Client: The site has a phenylalanine on a loop just ahead of a beta strand, with helices nearby. It belongs to a bacterial CinA C-terminal domain-containing protein.

The target sequence is: MQLSVKQIHKFLIKNNQSLSVAESCTGGLLSSLLTRSSGSSVYFKLGVVAYSNQAKHRILSIPLKMMKQKGSVSRDVARSMAQAVRRLAKTDLGIGITGIAGPTGGSPQKPVGTVFIAVSGKRKTISKEFHFTGNRTTIRNKSALKALELLKEFFDTYS

My starting minibinder, 71 residues long, is: MRIKTIRVGNVRVTSIYDDDGDDSVLILRVDDEPDDKHVHVNLDEDGTLTAEIYDEDDNLVSASTIRPDEQ

Backbone model:
């Protein structure tokens, strides 16, 4: 956990890149991991936690129609969250996380542990779907850590 | 809509609650100044906000819990 955050810290500072995050199921955990180290303010500018469709729409401008058609836990919503928070904070990079941490809220198509994570930059947005196991706390932790891994992969590939 | 903001070092934490208290948003904005404290936040699905403030040596300085039915 802490090693991955230190790697992100060094990457972003060295490359003069700023970051914002939009969280749902992780409840602020990713933002807290980033602010934990002194000096994160050099790169980390904004965190938003929004659970409901209305909160996602009101704060992150996610279209209500998209959430009705695709569900609020979906690739399209995660991508839109990452893009929206990047625009809102005017950062180089944005992360969006939406998923089902449980213990309830799952379905056969999207069981508990289904999490979409997106990373958005100036010219590219990528996203991945994950299926984590464990209780609510475990799924939230895995989601936050995986988001940092995806951010590093994005930066290494598209920077 | 109810809005509460606290400042922890260079971090501003804003919670926004809708009129009926069923929903909430947490916004954590980090200013461009050096920080000597950091904040750990959690917003649960029921709208409960937990904030813990740590100093440079990772000692817990304070902790707060705000439930959606509180003023």
């Amino acid at each position: 956990m802490q090693l991955s955050v230190k790697q992100i810290h060094k990457f972003l500072i060295k490359n003069n890149q700023s970051l914002s995050v939009a969280e749902s199921c992780t409840g602020g955990l990713l933002s807290s991991l980033l602010t934990r180290s002194s000096g994160s303010s050099v790169y980390f500018k904004l965190g938003v936690v929004a659970y409901s469709n209305q909160a996602k729409h009101r704060i992150l401008s996610i279209p209500l129609k998209m959430m009705k058609q695709k569900g609020s836990v979906s690739r399209d919503v995660a991508r839109s969250m990452a893009q929206a928070v990047r625009r809102l904070a005017k950062t180089d990079l944005g992360i969006g996380i939406t998923g089902i941490a449980g213990p309830t809220g799952g379905s056969p198509q999207k069981p508990v542990g289904t999490v979409f994570i997106a990373v958005s930059g100036k010219r590219k947005t990528i996203s991945k779907e994950f299926h984590f196991t464990g209780n609510r706390t475990t799924i939230r932790n895995k989601s936050a850590l995986k988001a940092l891994e995806l951010l590093k992969e994005f930066f290494d590939t598209y920077s | 809509m109810r809005i509460k903001t606290i400042r922890v070092g260079n971090v501003r934490v804003t919670s926004i609650y809708d009129d009926d208290g069923d929903d909430s948003v947490l916004i954590l904005r980090v200013d461009d100044e050096p920080d000597d404290k950091h904040v750990h936040v959690n917003l649960d699905e029921d709208g409960t906000l937990t904030a813990e403030i740590y100093d440079e040596d990772d000692n817990l300085v304070s902790a707060s819990t705000i439930r959606p039915d509180e003023q």

Consultant: Every structure and every shift in binding here comes from computation, not measurement. Each trial is compared with the template, meaning the best design so far. At the start, the binder's third strand pairs with the target backbone at K45, G47 and V49, while its fourth runs past target G27, S32 and T35.

Client: Binder R29, on the third strand, rests against target L46. Could R29->Q give a tighter hold?

Consultant: No, the predicted hold is looser. No reliable pose emerges, so loss of the L46 contact is only a possible reason.

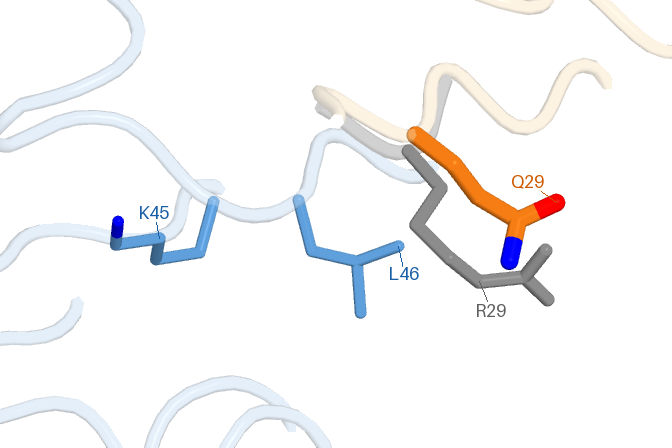
R29->Q beside target K45 and L46, with the old side chain gray, the new one orange and target residues blue. Only one of the repeated predictions is pictured each time, with dashes for its possible hydrogen bonds; the description keeps to bonds found in a majority of the models.

Client: Binder loop residue D32 forms a salt bridge with target K45. Real talk, is D32->A bad news for binding?

Consultant: Yes, predicted binding suffers badly. The variant can't be placed with confidence, but alanine has no charge to offer the lysine, which suggests the bridge matters.

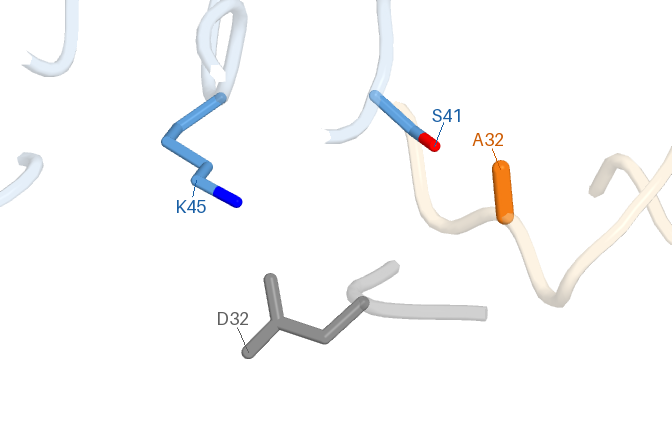
D32->A laid onto the earlier pose, near target S41 and K45.

Client: Binder loop residue D23 hydrogen-bonds to target S52. Claim: D23->R and the template bind about equally. True or false?

Consultant: True, about equally in the prediction, so the template stays. The pose shifts and the arginine leans on target Y51. Binder S24 gains a backbone bond to Y51, while backbone bonds to target S41 and T35 disappear. Gains and losses plausibly cancel.

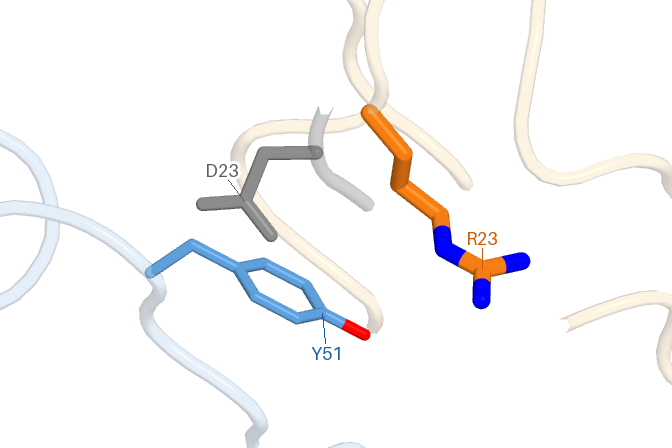
D23->R near target Y51, with the old binder laid onto the new pose.

Client: Third-strand V30 nestles against target S41, F44 and K45, and binder loop residue D35 bonds to the backbone of target G39. Could V30->D with D35->S tighten the hold?

Consultant: No, a far looser hold is predicted, with no dependable pose. Burying a charge beside phenylalanine is probably costly, but either mutation could be responsible.

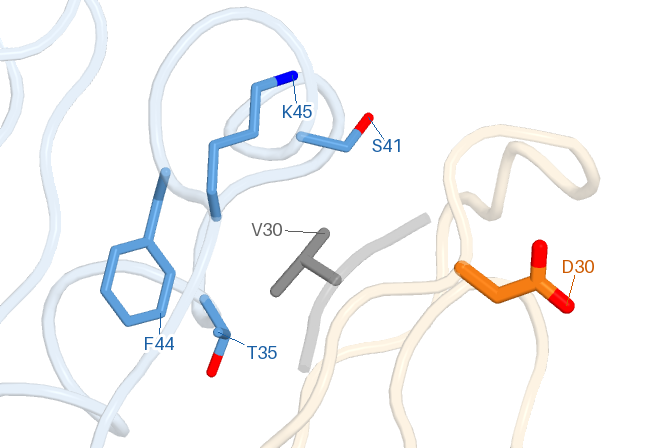
V30->D laid onto the earlier pose, among target T35, S41, F44 and K45.

Client: Binder R29 touches target L46, and fourth-strand H40 touches target S32. Is R29->Q with H40->Q bad news?

Consultant: No, good news: predicted binding rises, and both mutations join the template. Q29 only grazes target K45 and L46. Q40 still touches S32 and adds a hydrogen bond to its backbone, while binder V41 settles against target G28. Since R29->Q alone hurts, the gain likely comes from Q40, whose flexible amide can reach that helix backbone.

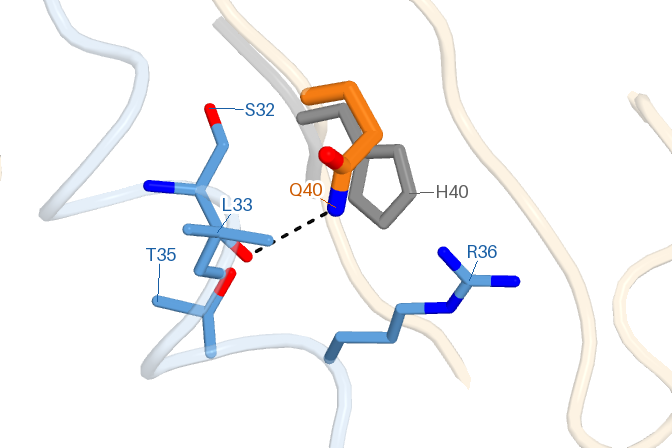
H40->Q beside target S32, L33, T35 and R36.

Client: Binder D32 pairs with target K45. Fourth-strand L43 lies against target V49 and makes backbone bonds to G27 and Y51. Claim: D32->E with L43->M binds about like the template. True or false?

Consultant: False; it is predicted to bind far worse. E32 keeps the bridge and adds a backbone bond to target S41. M43 keeps its backbone bonds but loses V49. Branched leucine may fit there better, though the two mutations aren't separated.

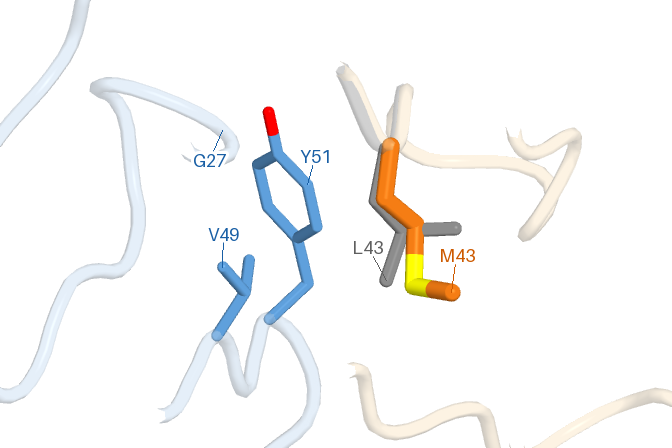
L43->M beside target G27, V49 and Y51.

Client: Back to binder V30, against target S41, F44 and K45. Could V30->K grip more tightly?

Consultant: No, the modelled grip is much looser. The lysine hydrogen-bonds to target T35, S37 and S40, but gives up F44 and the backbone pairing with K45. New polar contacts apparently can't replace that snug fit.

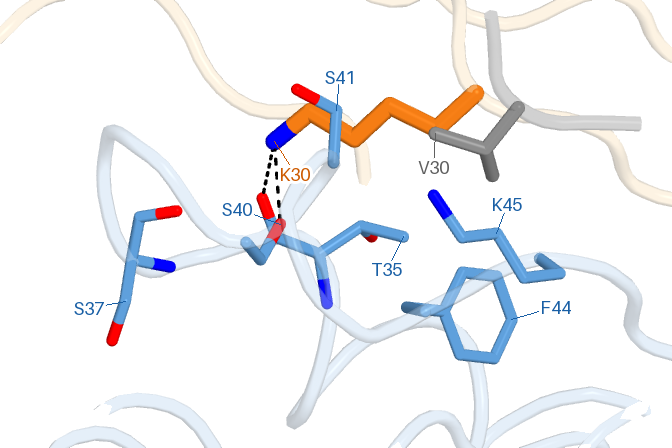
V30->K among target T35, S37, S40, S41, F44 and K45.

Client: In the binder's loops, N10 brushes target S41 and E45 rests on target Y51. Frankly, is N10->D with E45->D bad news?

Consultant: Yes, computed binding drops sharply, and the pose is uncertain. The shorter D45 might miss Y51, or the new charge at position 10 might be unwelcome.

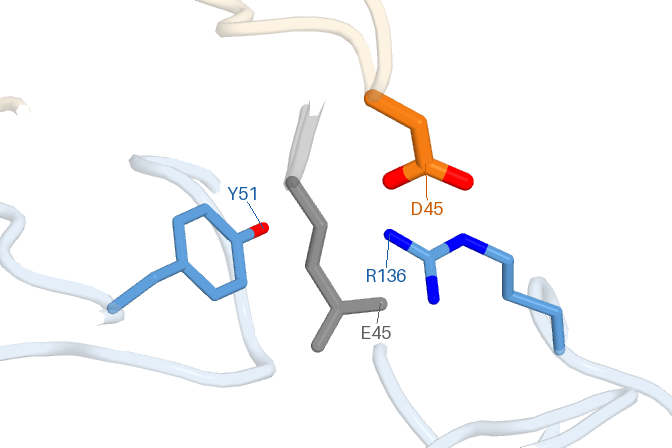
E45->D laid onto the earlier pose, near target Y51 and R136.

Client: Binder D23 now bonds to target S52 and forms a salt bridge with R58, while binder V30 sits against target F44. Claim: D23->Y with V30->L leaves binding about equal. True or false?

Consultant: False; expected binding is far worse, with no trustworthy pose. Tyrosine can't keep the salt bridge and leucine may crowd the valine's niche, so both are suspects.

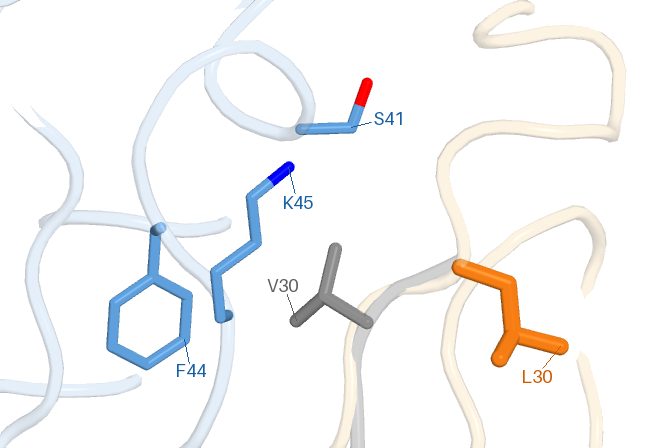
V30->L beside target S41, F44 and K45.

Client: Binder I66, on the sixth strand, has no lasting contact with the target. Could I66->L tighten the hold?

Consultant: No, the predicted hold loosens. Leucine makes no steady contact either, so the interface doesn't explain it. Isoleucine generally suits strands better, which might matter for the binder's own fold.

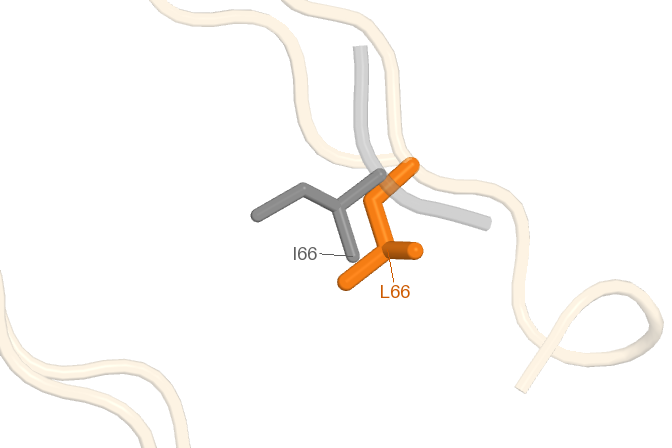
I66->L, with no target residue close enough to draw.

Client: Is V30->N, at the binder position touching target S41, F44 and K45, bad news for binding?

Consultant: Yes, predicted binding suffers, though less than with lysine. Asparagine keeps S41, F44 and the K45 backbone pairing, and adds hydrogen bonds to target S40 and the F44 backbone. Elsewhere, binder V39 loses its bond to target T35, and binder V41 leaves target G28. A near-valine size seems to limit the damage, but a polar group appears to fit less well.

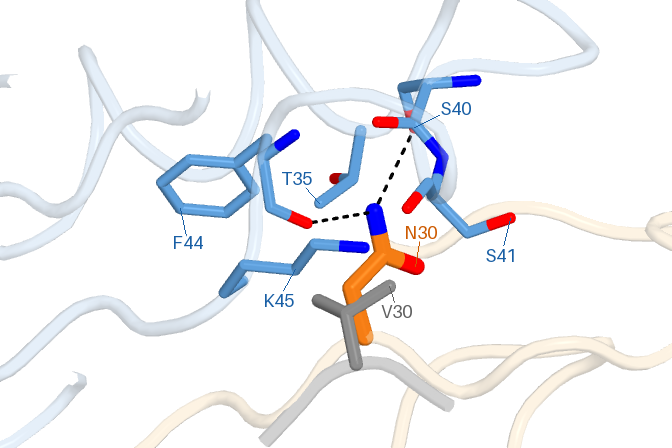
V30->N among target T35, S40, S41, F44 and K45.

Client: On the binder's fourth strand, V39 makes a backbone bond to target T35, and L43 contacts target G27, V49 and Y51. Claim: V39->Q with L43->S matches the template. True or false?

Consultant: False; it binds far worse in the prediction and finds no convincing pose. Serine is probably too small to cover V49, although V39->Q may contribute.

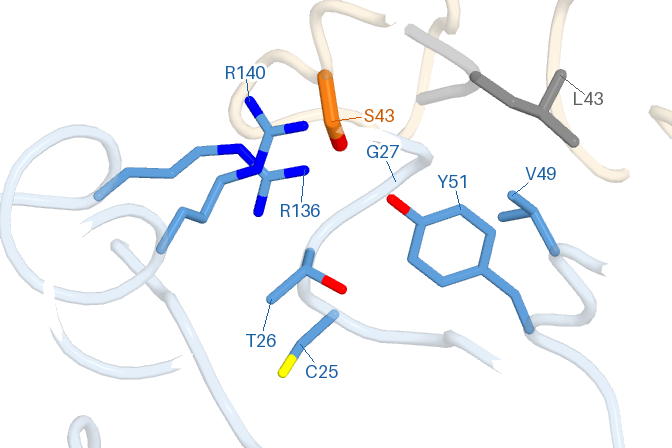
L43->S laid onto the earlier pose, near target residues including G27, V49 and Y51.

Client: Binder loop residue K37 makes no steady target contact. Could K37->L give a tighter hold?

Consultant: Yes, a tighter hold is predicted, and this becomes the template. The leucine only skims target T35. However, binder L28 gains contact with target F44, binder V39 with target T35, and binder D36 bonds to target S38, while some packing on target S31, S32 and Y51 goes. The benefit looks indirect, perhaps from the loop resettling.

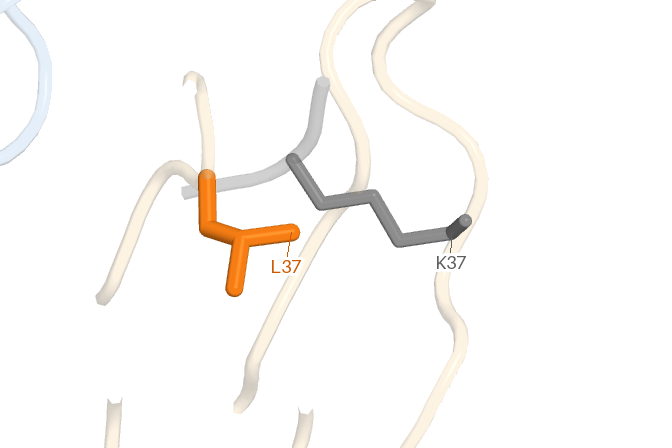
K37->L, with no target residue near enough to show.

Client: M1, at the binder's tip, also lacks a steady contact. Real talk, is M1->Y bad news?

Consultant: Yes, modelled binding falls steeply. The tyrosine hardly reaches target R58. Binder V30 loses its packing against target K45, and binder E45 trades packing on target R136 for Y51. Those small shifts don't readily explain so large a drop.

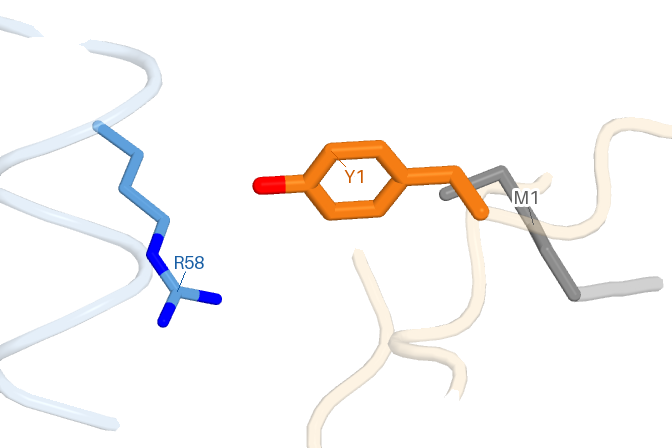
M1->Y near target R58, with the old binder laid onto the new pose.

Client: Third-strand L28 presses on target F44 and pairs with the backbone of target G47. Claim: L28->S binds about as well as the template. True or false?

Consultant: False; predicted binding is far worse, and no clear pose remains. Serine could offer the same backbone bond, so the likely loss is leucine's nonpolar bulk against the ring.

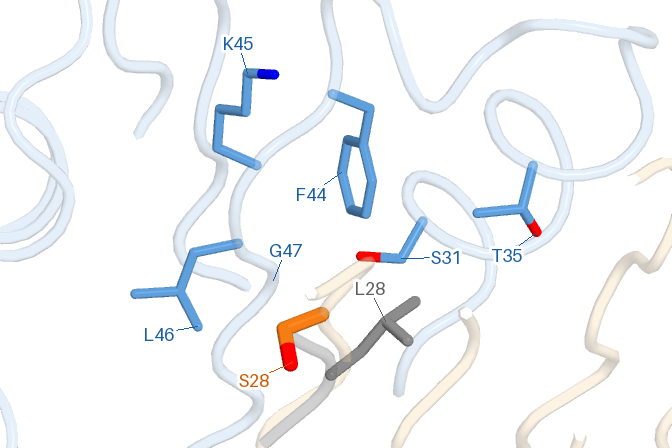
L28->S among target S31, T35, F44, K45, L46 and G47.

Client: Binder S24, in the loop before the third strand, lightly touches target V49, A50 and Y51. Could S24->P tighten the hold?

Consultant: Yes, the computed hold is tighter, and the mutation is kept. Proline brushes the same residues plus target A55, and binder D18 loses a salt bridge with target R58. The contacts don't explain the gain; proline may stiffen the entry to the pairing strand.

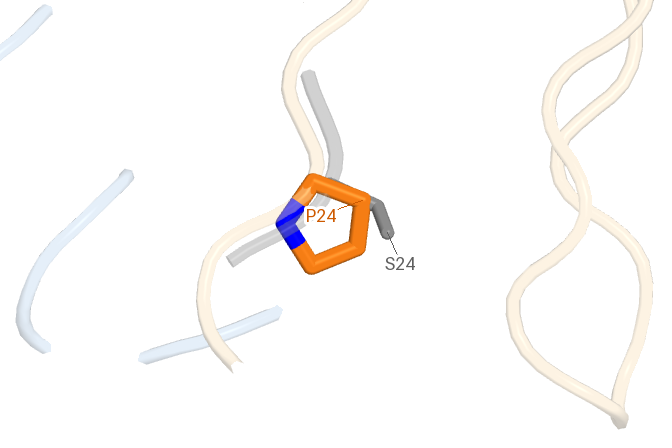
S24->P, with no target residue close enough to draw.

Client: Which design comes out best overall?

Consultant: The one carrying S24->P, R29->Q, K37->L and H40->Q. It is predicted to bind far better than the start, with a confidently modelled interface.

Its sequence is: MRIKTIRVGNVRVTSIYDDDGDDPVLILQVDDEPDDLHVQVNLDEDGTLTAEIYDEDDNLVSASTIRPDEQ

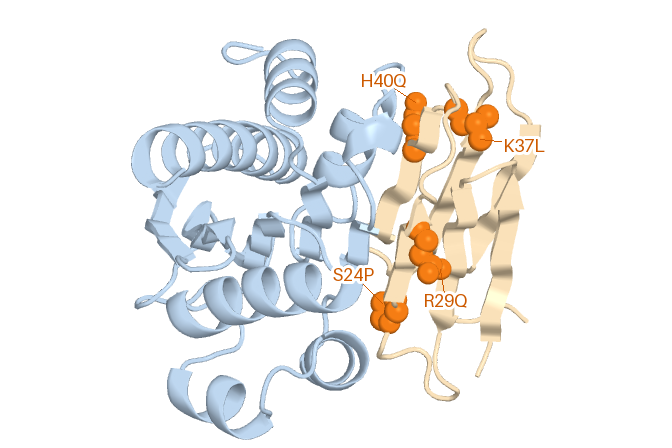
The whole final complex, with the target pale blue, the binder pale orange and side chains that differ from the start as orange spheres.

Client: So what does this target want from a binder?

Consultant: The predictions favor a strand that pairs with target V49, G47 and K45 through binder L26, L28 and V30, backed by nonpolar side chains. That means leucine at 28 and compact valine at 30 against target F44, valine at 25 against target A55 and I59, and leucines at 26 and 43 on target V49. The fourth strand adds backbone bonds to target T35, S32 and G27, with glutamine apparently preferred at 40.

Around that core, acidic binder residues D23, D32 and E45 meet target R58, K45 and R136. The evidence is strongest for D32, since position 23 tolerates arginine in the starting design. In the loops, proline at 24 and leucine at 37 are favored despite little direct contact.

The predictions argue against polar or charged replacements at binder 28 and 30, against removing the charge at 32 and, less certainly, against replacing L43. They also warn against treating positions with no steady contact, such as binder 1 and 66, as free to change.